Student: The target is a DUF551 domain-containing protein: MTTDNWIKVEEKLPNENETVWITNGKGWVALGCLAYVEDGYLWGISNGEIYPKDGKIMTEVDLEEELDVKFWHSVPDIPKILKQTTQDDNTR
The starting antibody Fv, numbered sequentially along each chain, is: VH: QVQLVESGPALVKPTQTLTLTCSFSGFSLSASRLTISWIRQPPGKALEWLALILSERRKLYSSSLKTRLTISKDTSKSQVVLTMTNMDPVDTATYYCARVTLNVALNTLFLSLWGRGTLVTVSS VL: QPVLTQPPSASGTPGQRVTISCSGSSSNIGSNGVSWYQQVPGTAPKLLIYGNSSRPSGVPDRFSGSKSATSASLAISGLQSEDEADYYCAAQDGPRSLSTVFGGGTKLTVL

Structure prediction before any mutation:
Amino acid sequence: MTTDNWIKVEEKLPNENETVWITNGKGWVALGCLAYVEDGYLWGISNGEIYPKDGKIMTEVDLEEELDVKFWHSVPDIPKILKQTTQDDNTR
Amino acid sequence: QVQLVESGPALVKPTQTLTLTCSFSGFSLSASRLTISWIRQPPGKALEWLALILSERRKLYSSSLKTRLTISKDTSKSQVVLTMTNMDPVDTATYYCARVTLNVALNTLFLSLWGRGTLVTVSS
Amino acid sequence: QPVLTQPPSASGTPGQRVTISCSGSSSNIGSNGVSWYQQVPGTAPKLLIYGNSSRPSGVPDRFSGSKSATSASLAISGLQSEDEADYYCAAQDGPRSLSTVFGGGTKLTVL
Repeated sequence: MTTDNWIKVEEKLPNENETVWITNGKGWVALGCLAYVEDGYLWGISNGEIYPKDGKIMTEVDLEEELDVKFWHSVPDIPKILKQTTQDDNTR
Repeated sequence: QVQLVESGPALVKPTQTLTLTCSFSGFSLSASRLTISWIRQPPGKALEWLALILSERRKLYSSSLKTRLTISKDTSKSQVVLTMTNMDPVDTATYYCARVTLNVALNTLFLSLWGRGTLVTVSS
Repeated sequence: QPVLTQPPSASGTPGQRVTISCSGSSSNIGSNGVSWYQQVPGTAPKLLIYGNSSRPSGVPDRFSGSKSATSASLAISGLQSEDEADYYCAAQDGPRSLSTVFGGGTKLTVL
């Protein structure tokens, strides 16, 4: 697939606390989120703790005031195999 | 993996200025830019939060100690520096630096990794 | 003065379940997640629970946390002698605040 659906931060921001792919467009890619702390938005980079919660992929983040995020991309919902072991027991 | 090490231990005289350094190392994009908090614990007493630095533009101090504390970051050295003026024997304590992490699900902060601590003694 | 209220001590015998309470207000526990720290005598505090009930890697599942309104609780089941330590709760003070407030600590004795 050659589709590049990365979104420019200057055009649109993700929902706060939504796990997303982030990049500066120049040399790094990471998981992270946008957080709102006190009176401003800050980007956070995943600390490597990645887990499922409420059908979503979640991560804990280290906040960075000067992280140069230019683009972001959504992450998929939790893998279907996990839904079959936890959620499908309720509906099957 | 991030490690935190406080400078010291230190012996200071009353009225002197204490300077503590929290050094951190690791292999990640954010290792040199960690959010750091300082906490102290007088012997046999409870933990007391002192200060936090996210960036040079975003710092917070304990309200009771605000006039005596200064916190700064040197990202080129992967260090955070705490300065506390006018030391008094009641300031004798173990001082800790700690890594601050966001719990994304609840949008709340917690102290994910603590240094070993450094004893600061203020002799009379 | 600690902002959060904990009992100064607690005790139990090996194998028992012990709970440690942490009482706060709407501005701290009521608005924010609670974290718990274990401090074995002579050592630095160690993260035990964050986000009310989450355990970091390496913390046994016999440690559990909960929160209701402006109070939080740490439970230790299957008490072991190495659980003898001081336990501190903490929370931010104010919604989305960078400040942290601690409880006064609870000294747990394993009899």

Tutor: All structures and binding outcomes here are computed predictions, not measurements.

Student: Heavy L109 grazes target L63. With heavy L109→I, would the complex be more or less stable?

Tutor: About equally stable, as modelled. Isoleucine makes no steady contact, so the position seems peripheral. The start remains the working design.

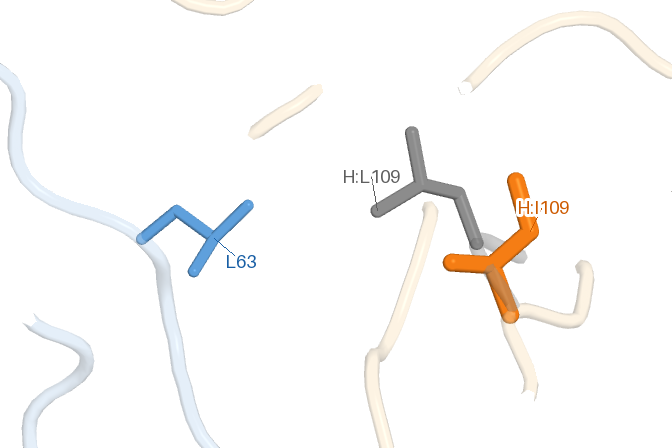
Heavy L109→I near target L63, with the old side chain gray, the new orange and target residues blue. Dashes in these pictures mark polar contacts in a single prediction; the text follows the consensus of the predictions, so the two can differ.

Student: Is heavy L34→I + R58→F + N103→D favourable for binding? Heavy L34 brushes target D62, heavy R58 salt-bridges target D39 and E65 and rests on L42, and heavy N103 hydrogen-bonds to target E60.

Tutor: Predicted unfavourable, so it is dropped. Heavy I34 has no steady contact, heavy F58 lies against target E38 and L42, and heavy D103 bonds to target Y51 but approaches E60's like charge. The lost salt bridges may matter, though this variant cannot separate the edits.

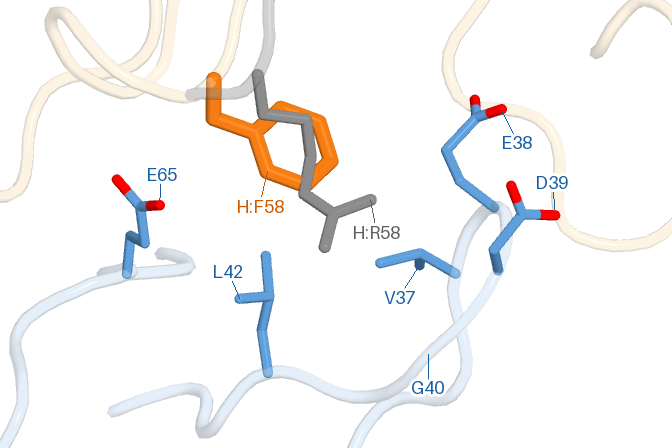
Heavy R58→F near target E38, D39, L42 and E65.

Student: What would you expect from heavy N103→D alone, replacing that partner of target E60?

Tutor: Expect stronger binding, probably; this becomes the working design. Aspartate hydrogen-bonds to target Y51, heavy L102 reaches target A35, and heavy V104's backbone bonds to target N17 and T59. Switching partners may seat the CDR-H3 loop better.

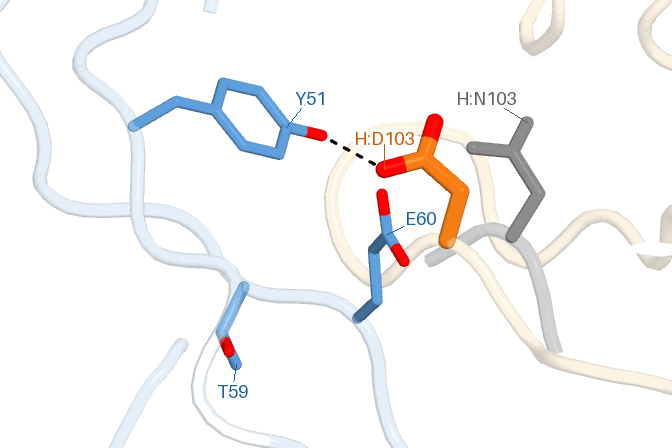
Heavy N103→D near target Y51, T59 and E60.

Student: How does heavy D103→N + light R55→K + light S97→L fare? The aspartate bonds to target Y51; the other two skim target R92 and E38, respectively.

Tutor: It is predicted to fare worse and is discarded. Light K55 has no steady contact, and light L97 still skims target E38. Asparagine keeps the target Y51 bond, but its loop neighbours lose contacts with target N17, A35 and V61, suggesting that loop seating matters beyond that bond.

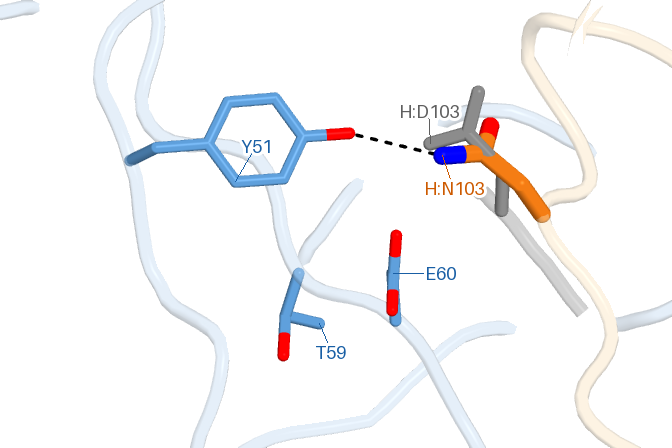
Heavy D103→N near target Y51, T59 and E60.

Student: Heavy L29→R + heavy V104→Y + light P56→D: keep or toss? Heavy L29 grazes target D62, light P56 has no steady partner, and heavy V104 nestles among target N17, E18, C33, T59 and V61.

Tutor: Toss; predicted binding worsens. Tyrosine lies against target E16, N17, C33 and A35 without valine's backbone bonds, so it may be too bulky. Heavy R29 only brushes target I45 and light D56 finds no partner, but either could contribute.

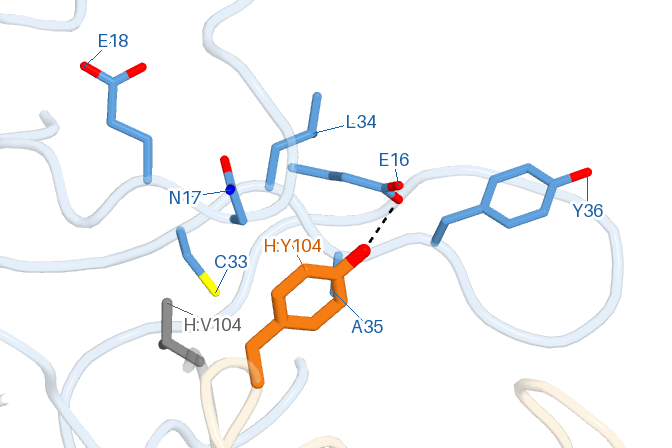
Heavy V104→Y near target E16, N17, C33 and A35.

Student: Is heavy L60→R + L102→K + N107→D likely to gain or lose affinity? Heavy L60 lacks steady contacts, heavy L102 touches target A35, V61 and L63, and heavy N107 bonds to target Y36's backbone.

Tutor: Predicted to gain, so all three carry forward. Heavy R60 salt-bridges target E38, while heavy K102 and D107 both hydrogen-bond to target N17. Lysine's long stem still covers target A35 and V61, and the backbone bond to V61 survives. Added positive charge plausibly suits this acidic surface, though no edit earns individual credit.

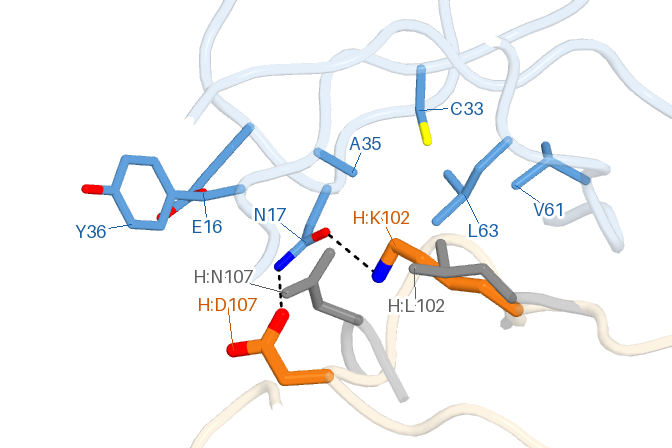
Heavy L102→K + N107→D near target N17, A35, Y36 and V61.

Student: Would heavy S112→K + light S53→H + light R55→N make the complex more or less stable? The serines graze target E60 and N90, respectively; the arginine bonds to target N90, T91 and R92.

Tutor: About equally stable in the prediction, so the working design stays. Heavy K112 salt-bridges target E60 but nears positive R92, light H53 brushes target K53, and light N55 retains only the backbone bond to target R92. Gains and losses may cancel.

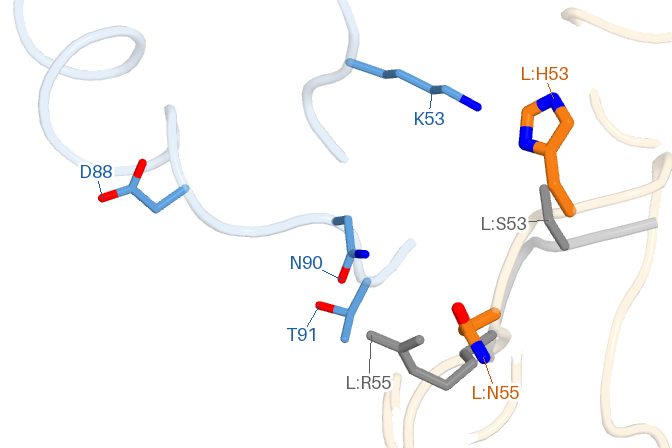
Light R55→N + S53→H near target K53, N90 and T91.

Student: Is heavy R57→N + heavy D107→N + light S53→N favourable or unfavourable? In order, the old residues salt-bridge target E65, bond to N17 and skim N90.

Tutor: Neither; it looks neutral in the model and is not adopted. Heavy N57 grazes target E66, heavy N107 bonds to target E16, and light N53 still skims target N90. Heavy R57's salt bridge seems dispensable in this combination.

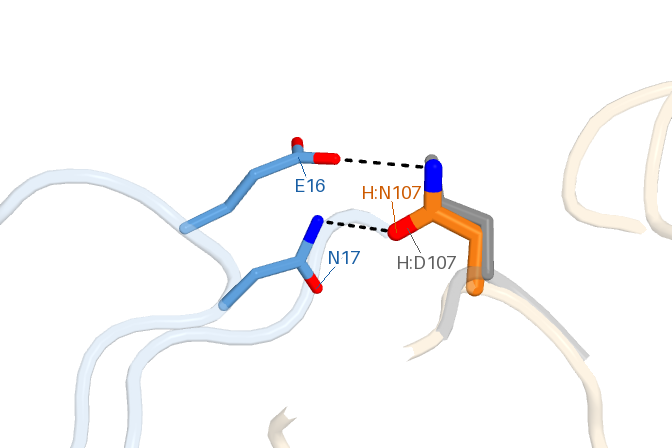
Heavy D107→N near target E16 and N17.

Student: What would you expect from heavy R58→F alone? The arginine now pairs with target E38, D39 and E65 and rests on L42.

Tutor: Expect weaker binding, likely, so arginine stays. Phenylalanine sits against target V37, L42 and E65, but a neutral ring apparently cannot replace charge pairing in this acidic cluster.

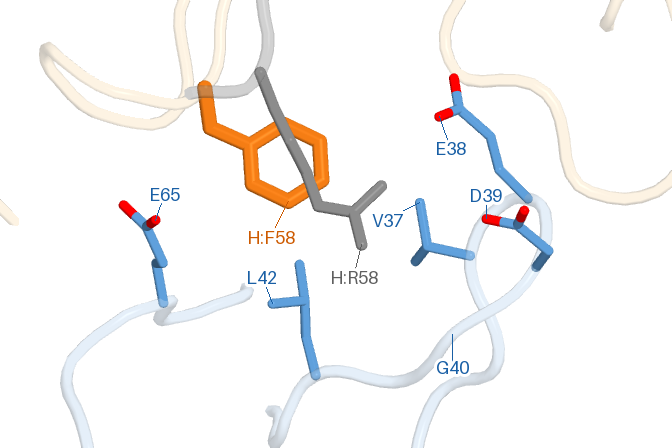
Heavy R58→F near target V37, E38, D39, L42 and E65.

Student: How does heavy V104→L fare against the working design? Valine touches target N17, E18, T19, C33 and T59.

Tutor: It fares worse in the prediction, so valine stays. Leucine keeps the backbone bond to target T59 but trades E18 and T19 for V61, and heavy K102 loses its bond to target N17. Even modest extra bulk may shift the loop.

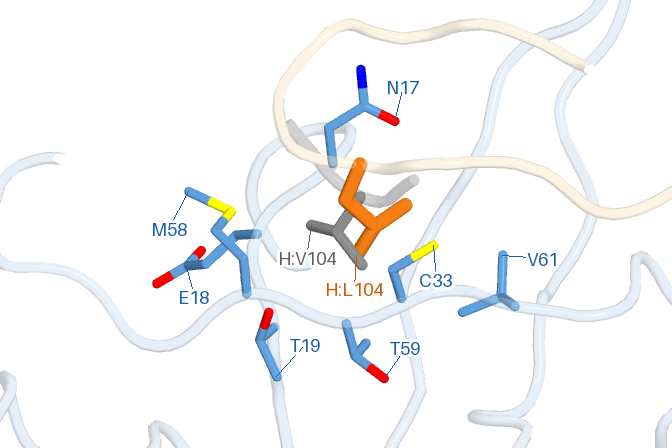
Heavy V104→L near target N17, C33, T59 and V61.

Student: Heavy L106→S + light S54→T + light P56→R: keep or toss? Heavy L106 has no steady contact, light S54 brushes target K53 and N90, and light P56 grazes target R92.

Tutor: Keep; computed binding improves, making this the working design. Light R56 salt-bridges target E60, light T54 and Y50 lean on target Y51, and heavy S106 stays unengaged. A closer light-chain fit is a plausible reason, although no edit is isolated.

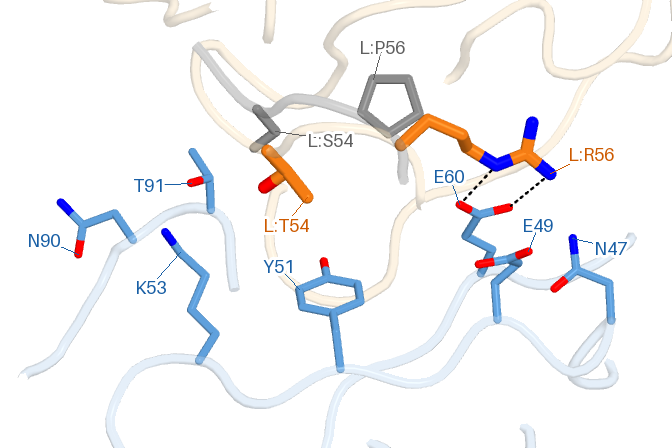
Light P56→R + S54→T near target Y51, K53 and E60.

Student: Is heavy R58→G likely to gain or lose affinity? Arginine currently salt-bridges target D39 and E65 and bonds to V37's backbone.

Tutor: Predicted to lose, so it is rejected. Glycine offers just a backbone bond to target E65, and heavy R57 loses its salt bridge too. Again, this patch seems to want a long, positive side chain.

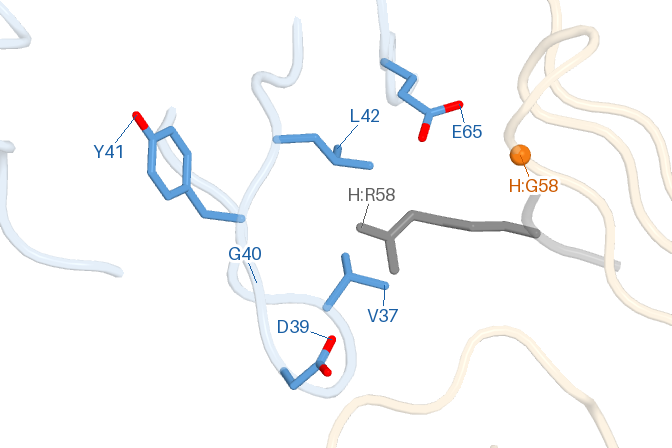
Heavy R58→G near target V37, D39 and E65.

Student: With heavy D103→V + heavy D107→Q + light R55→S, is the complex more or less stable? Heavy D103 bonds to target Y51, heavy D107 touches target N17 near negative E16, and light R55 now lacks a steady partner.

Tutor: Less stable, as modelled; none is kept. Valine only grazes target Y51, M58 and T59, glutamine skims target E16, N17 and Y36, and serine finds no partner. Valine's side chain cannot hydrogen-bond, which may contribute, as may light Y50 losing target E60.

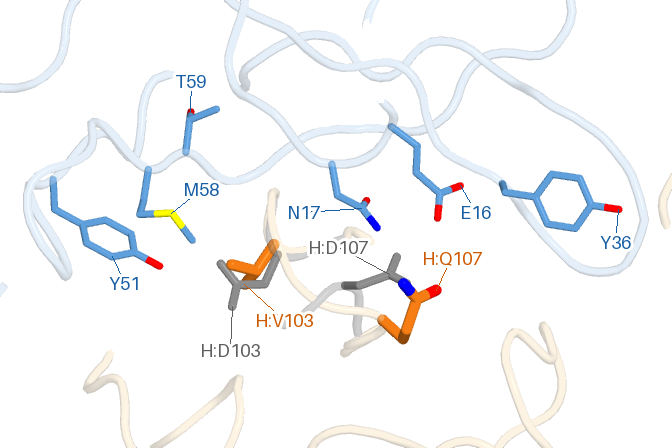
Heavy D103→V + D107→Q near target E16, N17 and Y51.

Student: Is heavy T101→L + light R55→S + light S57→Y favourable? Heavy T101 touches target E60, light R55 is unengaged, and light S57 bonds to target E49.

Tutor: It is predicted to be neutral, leaving the working design unchanged. Leucine spreads over target E60, V61 and D62, while neither new light residue makes steady contact. Extra packing may offset the lost hydrogen bond.

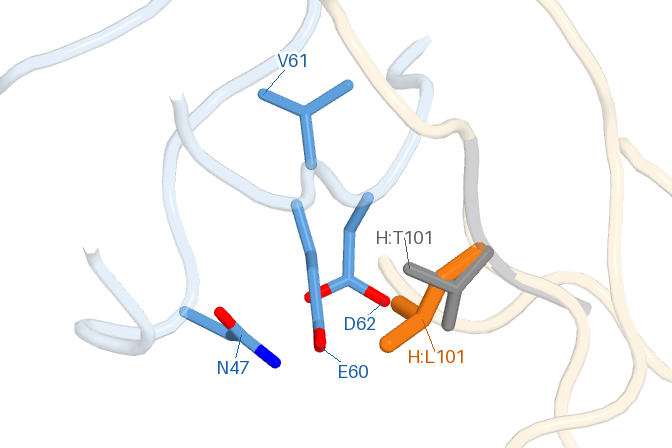
Heavy T101→L near target E60, V61 and D62.

Student: What would you expect from heavy R58→H + K102→Y + S106→L? The arginine holds target V37, D39 and E65; the lysine contacts target N17, A35, V61 and L63; the serine has no steady partner.

Tutor: Expect far weaker binding, so it is discarded. Histidine, usually uncharged, only hydrogen-bonds to target E65. Tyrosine adds target C33 but loses the N17 bond, and leucine stays unengaged. Light-chain packing against target Y51 also disappears. These losses probably compound the missing salt bridges.

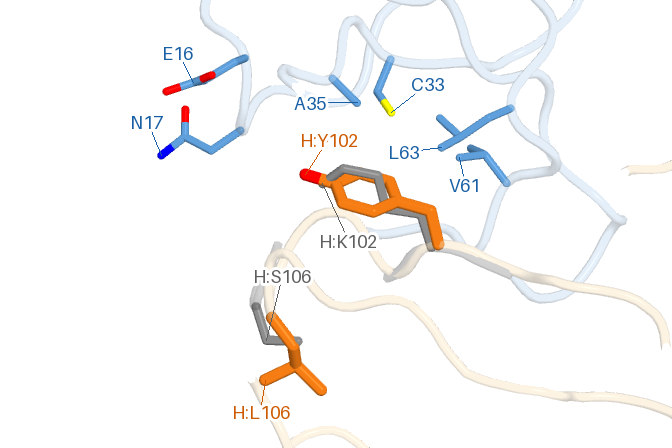
Heavy K102→Y + S106→L near target N17, C33, A35 and V61.

Student: Which design is best overall?

Tutor: Heavy L60→R + L102→K + N103→D + L106→S + N107→D with light S54→T + P56→R, predicted to bind far better than the start, with a confidently modelled interface: VH: QVQLVESGPALVKPTQTLTLTCSFSGFSLSASRLTISWIRQPPGKALEWLALILSERRKRYSSSLKTRLTISKDTSKSQVVLTMTNMDPVDTATYYCARVTKDVASDTLFLSLWGRGTLVTVSS VL: QPVLTQPPSASGTPGQRVTISCSGSSSNIGSNGVSWYQQVPGTAPKLLIYGNSTRRSGVPDRFSGSKSATSASLAISGLQSEDEADYYCAAQDGPRSLSTVFGGGTKLTVL

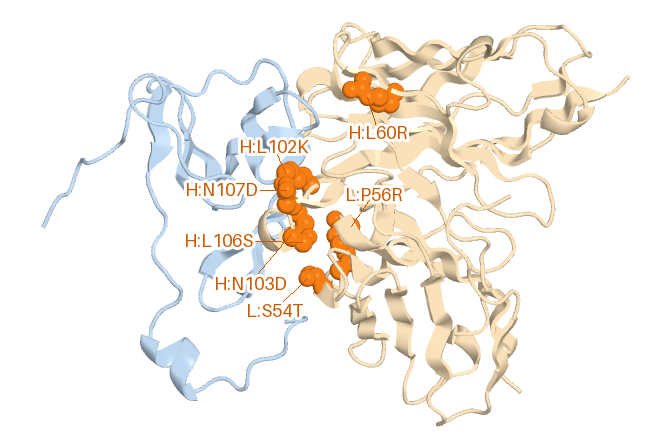
The final complex, with the target pale blue, the binder pale orange and changed side chains as orange spheres.

Student: What does this target want from a binder?

Tutor: The predictions favour arginines facing its acidic residues, most clearly heavy R58 at target D39 and E65. Heavy R60 at target E38 and light R56 at target E60 fit that pattern, though both arrive with other edits. Heavy R33, heavy R99 and light R96 also form salt bridges but are never varied.

In CDR-H3, they favour aspartate at heavy 103 facing target Y51 and compact valine at heavy 104, with backbone bonds from heavy 102 and 104 to the target strand at V61 and T59. Lysine at heavy 102, combining packing with hydrogen bonding, and light T54 against target Y51 look suitable too.

They argue against removing heavy R58's charge or enlarging heavy V104, and suggest that an extra salt bridge or more packing need not help when other contacts are lost.